Q: This site on a Desulfovibrionaceae shikimate kinase mixes greasy side chains with charged ones. How can a minibinder cover the first kind without stranding the second?

The target sequence is: MQPHKNIYLIGPRACGKTSVGQALADRLGREFVDTDHAFVATAGMGIADYVLQYGWDAFRDREVEILQRESLAGGRVIGCGGGIVLRQENRTVLKKGITIYLKAAPEELARRLMADPLEAQRPSLTGKSLMDEVRDVLAQRAPLYEGCADSVVAGVDLDETVGMALHEIENLS

The starting binder is: MEELFFLLASGEISWNEFVREMFKEYYEEYGEYYGNEELYRRVESGDYSEELIQELLENEEFREYLHYVLKRYARLFF

Structure prediction before any mutation:
């Protein structure tokens, strides 16, 4: 039996990469890895702290190293940080596995972000709404998510999204 | 502020340029209360040195502001 390809979940913050990823891994009997959590564990500090201490490029370089390391074993479900698609090195890694874009409308992403107490305490420094910020990030990144994905999944809830992802994985395997 | 994160995340500006521009925004909101006029003048004069960037990041009030901004706003761009 050949080793299973990694399954990569991509999409913006709040698209469900962690929750869908864990549920998917449980259903497939595979290990789940979150690249942001792996980054924090490896660096010994949060991403914001890391950027403040070492800069933005250092964060992105380390993110590349983390994805490469976590991809070596194969057979994993890997929830990728929202910006993973920005670096070519990462996009090359994603092509070696099955990559699923967890797509959600900007309105739904904003709603999920507002449910997080930290995001709800966000000051209005420019008058720009969270909705506008989500739309701007998606405008930049959606072409990259679409270009990297073997399949796009847009479920209305966790159970539907996991079911759709399982179906796509079966078809792509 | 959002435009700066977008430009940083896309690679159109460097971390150092981002820090400089964030300091300008910080100064206009808060920096006069903390006596940061000399640092602001250096930023406006086009000082791009690593020494200035280090001084900005060592300024306790600005460092706390930037840390807060990174923790609260930058997550969308990570």
């Amino acid at each position: 039996m050949q080793p299973h390809k990694n399954i990569y979940l991509i999409g913006p913050r709040a698209c469900g990469k962690t929750s869908v990823g864990q549920a998917l891994a449980d259903r497939l009997g595979r290990e789940f890895v979150d690249t942001d959590h792996a980054f924090v564990a490896t660096a010994g500090m949060g991403i914001a702290d890391y950027v403040l201490q070492y800069g933005w490029d250092a964060f992105r370089d380390r993110e590349v190293e983390i994805l490469q390391r976590e991809s070596l074993a194969g057979g994993r479900v890997i929830g990728c940080g929202g910006g993973i698609v920005l670096r070519q090195e990462n996009r090359t890694v994603l092509k070696k596995g099955i990559t699923i874009y967890l797509k959600a409308a900007p309105e739904e992403l904003a709603r999920r972000l507002m449910a997080d107490p930290l995001e709800a305490q966000r000051p209005s420094l420019t008058g720009k709404s969270l909705m506008d910020e989500v739309r701007d990030v998606l405008a930049q990144r959606a072409p990259l998510y679409e270009g990297c994905a073997d399949s796009v999944v847009a479920g209305v809830d966790l159970d539907e999204t996991v079911g759709m992802a399982l179906h796509e994985i079966e078809n792509l395997s | 502020m959002e435009e700066l994160f977008f430009l940083l995340a896309s690679g159109e500006i460097s971390w150092n340029e981002f820090v400089r521009e964030m300091f300008k925004e910080y100064y206009e909101e808060y920096g006069e209360y903390y006596g940061n006029e000399e640092l602001y003048r250096r930023v406006e004069s086009g000082d791009y040195s690593e020494e200035l960037i280090q001084e900005l990041l060592e300024n306790e009030e600005f460092r706390e502001y930037l840390h807060y901004v990174l923790k609260r706003y930058a997550r969308l761009f990570f």

A: Burying nonpolar surface usually helps, but a charge that loses its water needs another partner. All structures and binding effects here are model predictions, not experimental findings.

Q: What does R72N, in the binder's fifth helix, do?

A: The modelled interface improves, making this mutant the running best. Arg72 hydrogen-bonds to the target's Leu118 and Gln121 backbones, whereas Asn72 makes a backbone hydrogen bond with its Arg122. Binder Val69 also reaches target Leu125, but the contacts leave the cause unclear.

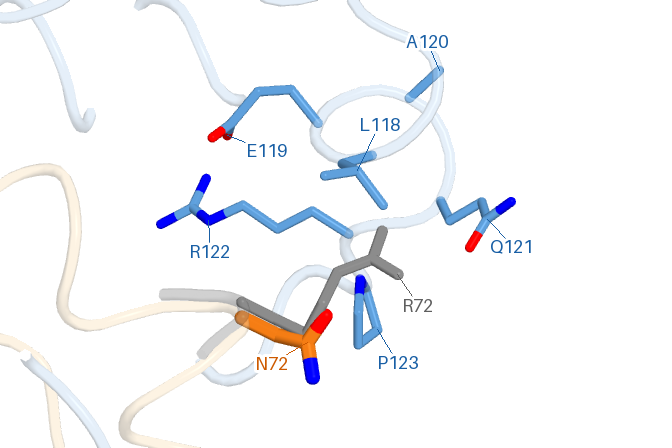
R72N beside target Leu118, Gln121 and Arg122, with the old side chain gray, the new orange and target residues blue. The close-ups each come from a single predicted structure, whose polar contacts are dashed; only those that persist from model to model count as bonds in the text.

Q: And L76Y, one turn along?

A: It is predicted to weaken binding. Leu76 only grazes its surroundings, while tyrosine presses against the target's Arg13, Leu113, Arg122 and Leu130 and hydrogen-bonds to its Glu119. Despite those contacts, the ring may be too bulky.

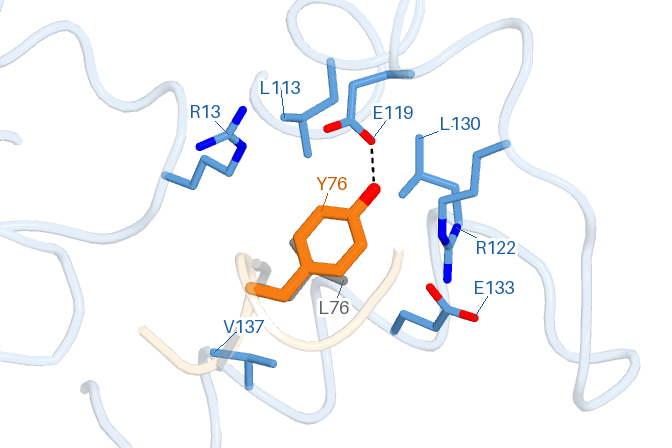
L76Y among target Arg13, Leu113, Glu119 and Leu130.

Q: What about A9D, in the first helix?

A: The modelled interface improves greatly, and this becomes the running best. Ala9 hardly reaches the target, but Asp9 forms salt bridges with its Arg60 and Arg141 and touches its Leu86. Pairing one carboxylate with two positive groups probably explains the gain.

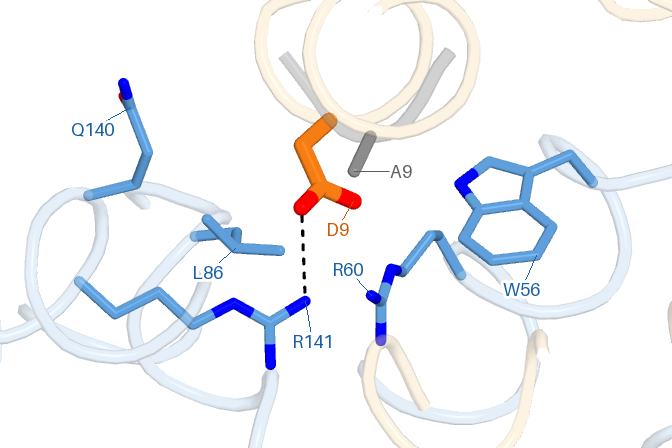
A9D with target Arg60, Leu86 and Arg141.

Q: How does F78L, at the binder's C-terminus, fare?

A: The modelled interface deteriorates. Phe78 nestles among the target's Ile47, Ala48, Trp56 and Phe59. Leucine gains a backbone hydrogen bond with target Gly82 but loses Ala48 and the one to Arg60, suggesting that it fills this pocket less well.

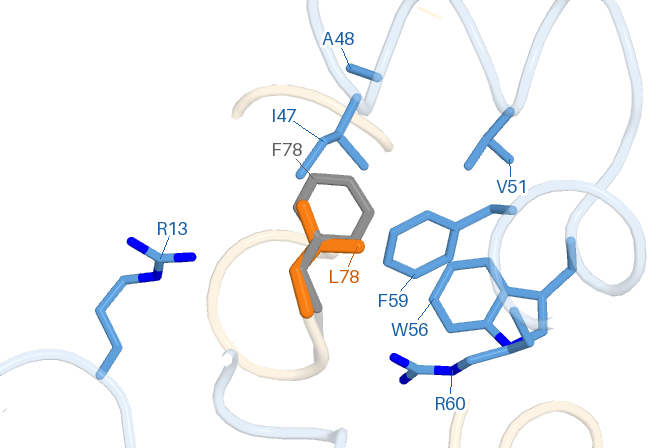
F78L among target Ile47, Ala48, Trp56 and Phe59.

Q: And F78M?

A: Predicted binding weakens again. Methionine makes the same trade as leucine, so a flexible chain seems a poor substitute for the flat ring.

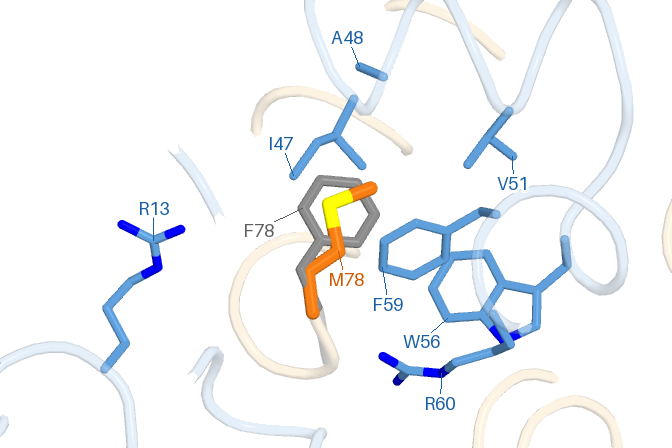
F78M with target Ile47, Ala48, Trp56 and Phe59.

Q: What happens with L76V?

A: The mutation is predicted to weaken binding. Valine settles against target Val137, replacing leucine's scattered light contacts, and binder Asp9 leaves target Leu86. With tyrosine also losing, leucine's intermediate size may fit best.

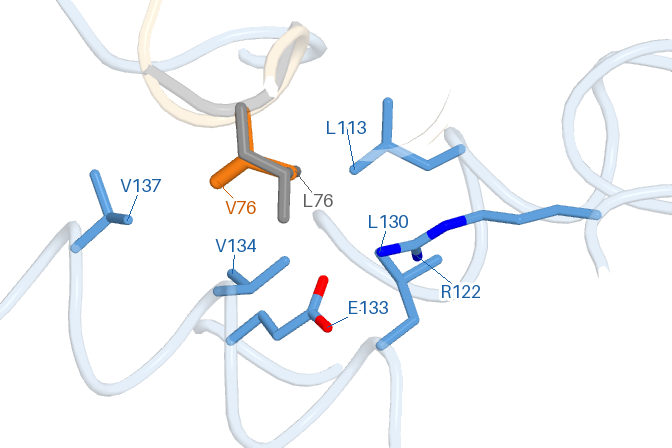
L76V near target Glu133, Val134 and Val137.

Q: What of F6R, in the first helix?

A: The modelled interface deteriorates sharply. Phe6 covers the target's Asp136, Val137 and Gln140, while arginine keeps only Gln140. It likely sacrifices nonpolar cover of Val137, and it gains no salt bridge.

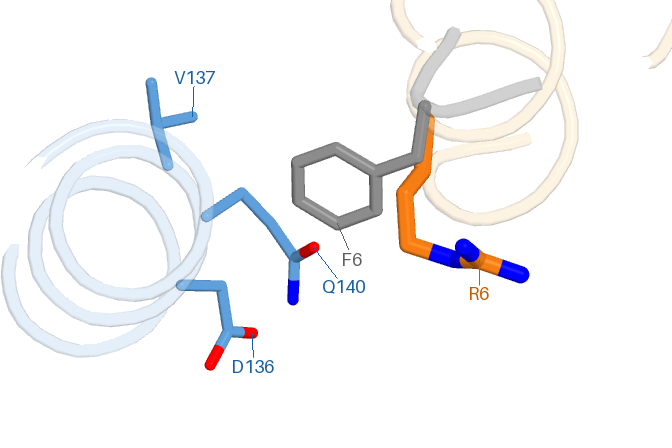
F6R beside target Asp136, Val137 and Gln140.

Q: And L8I, nearby?

A: Predicted binding is essentially unchanged, so Leu8 stays. Both isomers lean on target Trp56, which apparently tolerates either branching pattern.

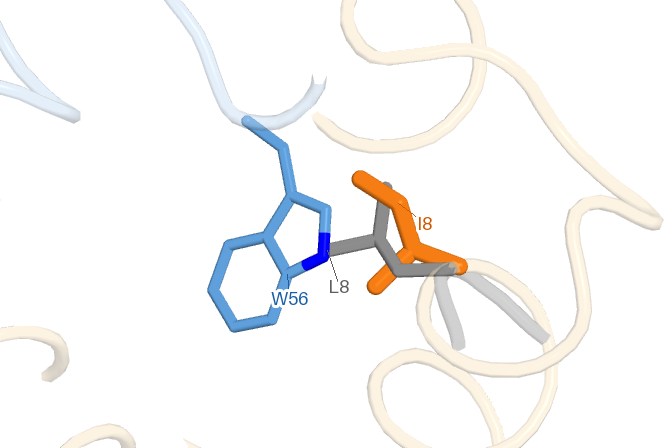
L8I against target Trp56.

Q: How do D9N and F78V do together?

A: They are predicted to weaken binding substantially. Asn9 hydrogen-bonds to the target's Trp56 and Arg60 but forfeits both salt bridges. Val78 loses the target's Ile47 and Ala48 and the backbone bond to Arg60. Either loss could matter, and their shares cannot be separated.

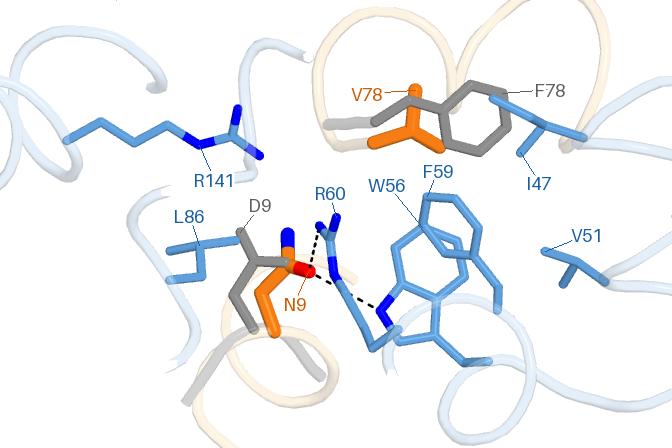
D9N and F78V with target Ile47, Trp56, Phe59, Arg60 and Arg141.

Q: What about E2M, near the N-terminus?

A: The modelled interface holds level, and Glu2 is retained. Glutamate forms a salt bridge with target Lys128 but sits near the like-charged Asp136. Methionine drops both and touches the target's Thr126 and Glu133, so the effects may cancel.

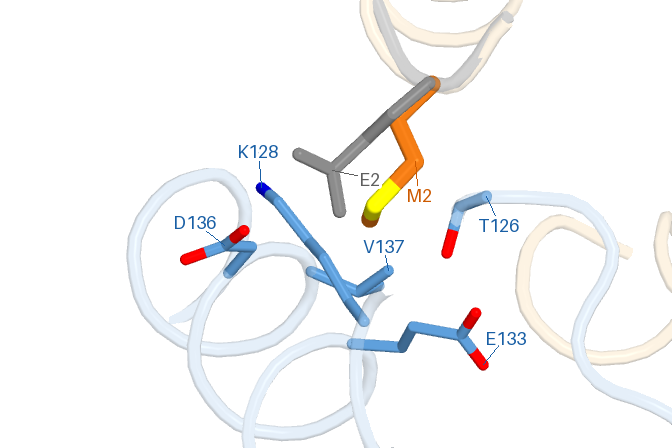
E2M near target Thr126, Lys128, Glu133 and Asp136.

Q: And L66F, in the fifth helix?

A: This mutant is predicted to bind more weakly. Either side chain rests on target Leu52, so the larger ring finds no new partner. The contacts do not explain the decline.

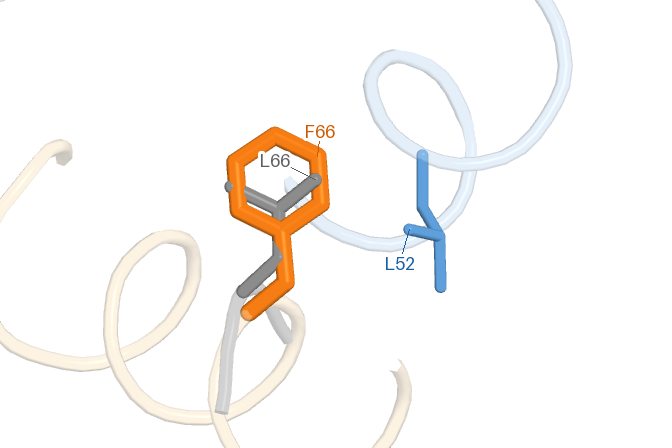
L66F against target Leu52.

Q: What comes of E25I with N72Y?

A: The pair is predicted to strengthen binding and becomes the running best. Position 25, in the second helix, has no lasting target contact either way. Tyr72 exchanges asparagine's backbone bond for packing against the target's Gln121 and Pro123, and binder Asp9 gains a hydrogen bond to target Trp56. Aromatic rings often pack well on proline, but neither mutation can be credited alone.

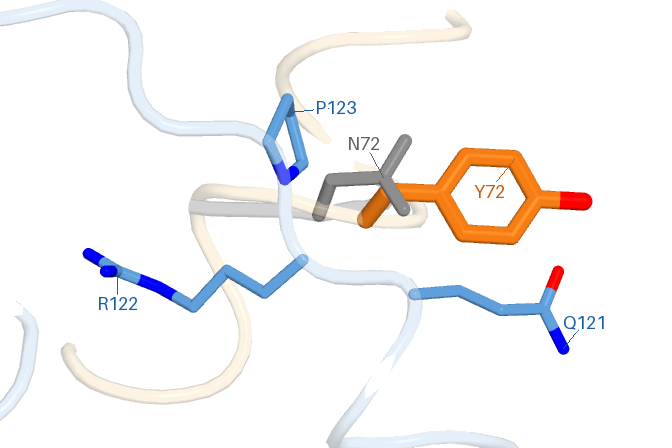
N72Y beside target Gln121, Arg122 and Pro123.

Q: How does F6L compare with that design?

A: There is little change in the modelled interface, and Phe6 stays. Leucine gives up target Asp136 but still covers Val137 and makes a backbone hydrogen bond with Gln140. Nonpolar character may matter more here than a ring.

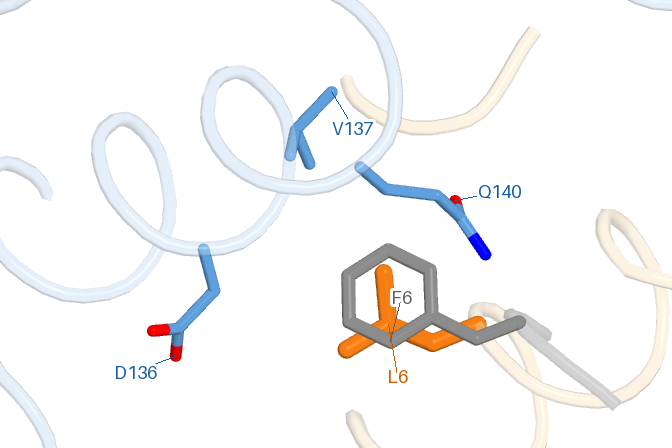
F6L with target Asp136, Val137 and Gln140.

Q: And F78L in this background?

A: The modelled interface deteriorates markedly. Leucine again loses target Ala48 and the Arg60 backbone bond, and now Trp56 too. Binder Asp9 also stops packing against Trp56, so the pocket's surroundings may depend on the ring.

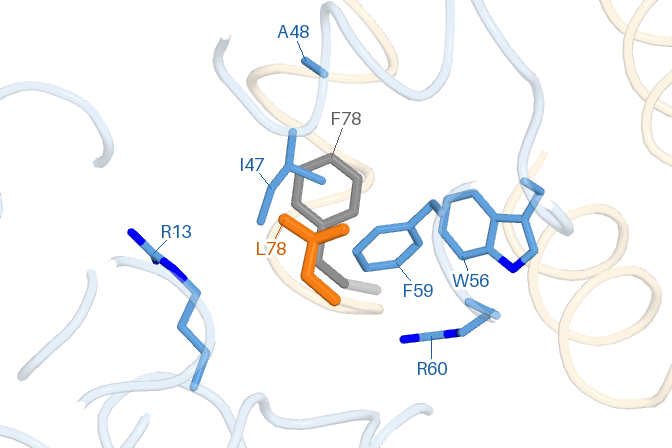
F78L near target Ile47, Ala48, Trp56 and Phe59.

Q: What about F6H with R75N?

A: Together they are predicted to weaken binding. His6 keeps the target's Val137 and Gln140 but is more polar than phenylalanine. Asn75, in the fifth helix, trades arginine's salt bridge with target Glu119 for a hydrogen bond to Arg122. Either mutation could be responsible.

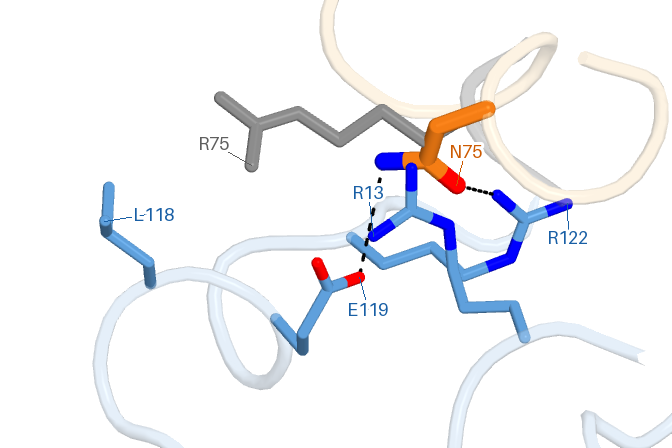
R75N among target Arg13, Glu119 and Arg122.

Q: What does reversing a charge with E2K do?

A: Predicted binding weakens. Lysine gains a salt bridge with target Asp136 but faces the positive Lys128, glutamate's former partner. Since neutral methionine is tolerated, that repulsion may matter more than the lost pairing.

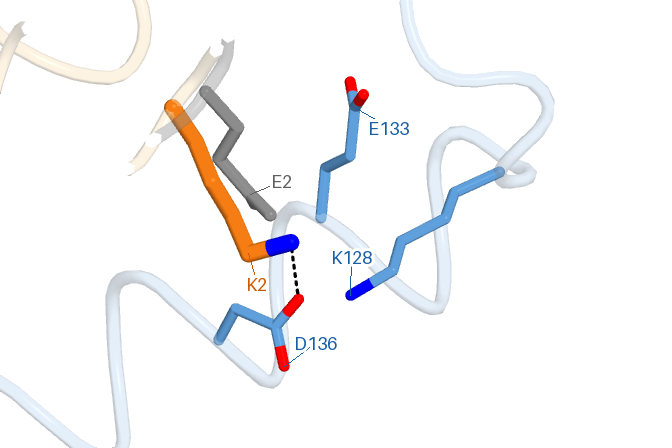
E2K with target Lys128, Glu133 and Asp136.

Q: And E2D with Y72D?

A: The modelled interface deteriorates severely. Asp2 keeps the bridge to target Lys128 but loses packing on Glu133 and Asp136. Asp72 abandons the target's Gln121 and Pro123 and merely brushes Arg122, while binder Tyr73 also leaves Pro123. Lost cover of that loop is a plausible cause, though neither mutation is isolated.

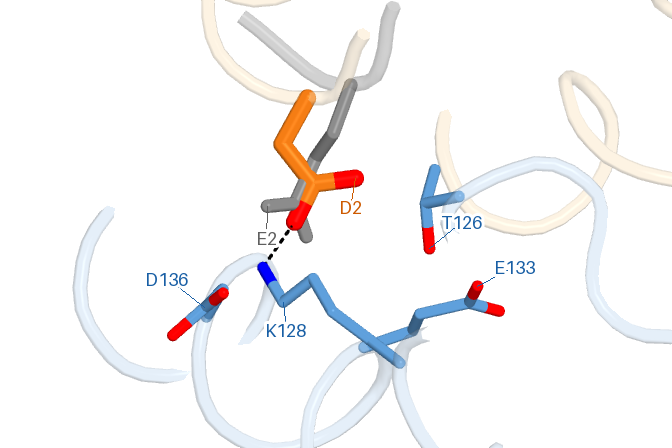
E2D near target Lys128, Glu133 and Asp136.

Q: Which design comes out best overall?

A: The one carrying A9D, E25I and Tyr72, reached through Asn72. Its modelled interface is confidently predicted and far better than the starting one.

Its sequence is: MEELFFLLDSGEISWNEFVREMFKIYYEEYGEYYGNEELYRRVESGDYSEELIQELLENEEFREYLHYVLKYYARLFF

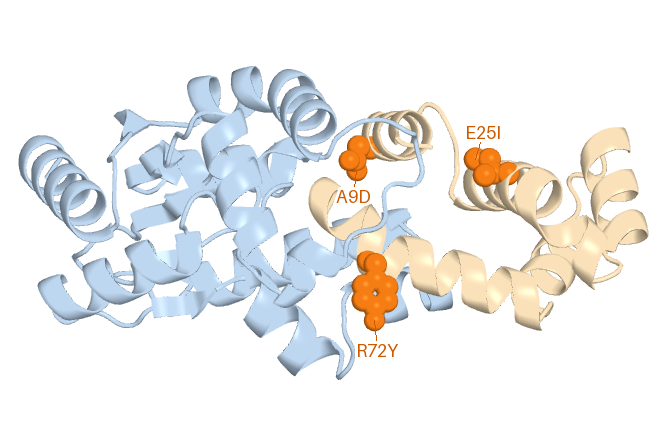
The final complex, with the target pale blue, the binder pale orange and side chains that differ from the start as orange spheres.

Q: So what does this target want from a binder?

A: The predictions favor aspartate at binder position 9, pairing with the target's Arg60 and Arg141, and phenylalanine at 78, filling the pocket beside its Trp56 and Phe59. They favor phenylalanine or leucine at 6, over target Val137, and leucine at 66 and 76. Position 8 accepts leucine or isoleucine. Tyr72 against target Pro123 and Arg75 paired with target Glu119 look useful, though that evidence comes from double mutants. Binder Trp15, His67, Leu70, Tyr73 and Phe77 also carry the modelled interface, but no mutant tests them.

The predictions disfavor arginine at 6, lysine at 2, aliphatic replacements for Phe78, tyrosine or valine at 76, and phenylalanine at 66. Matching each patch in charge and shape appears to matter more than adding contacts.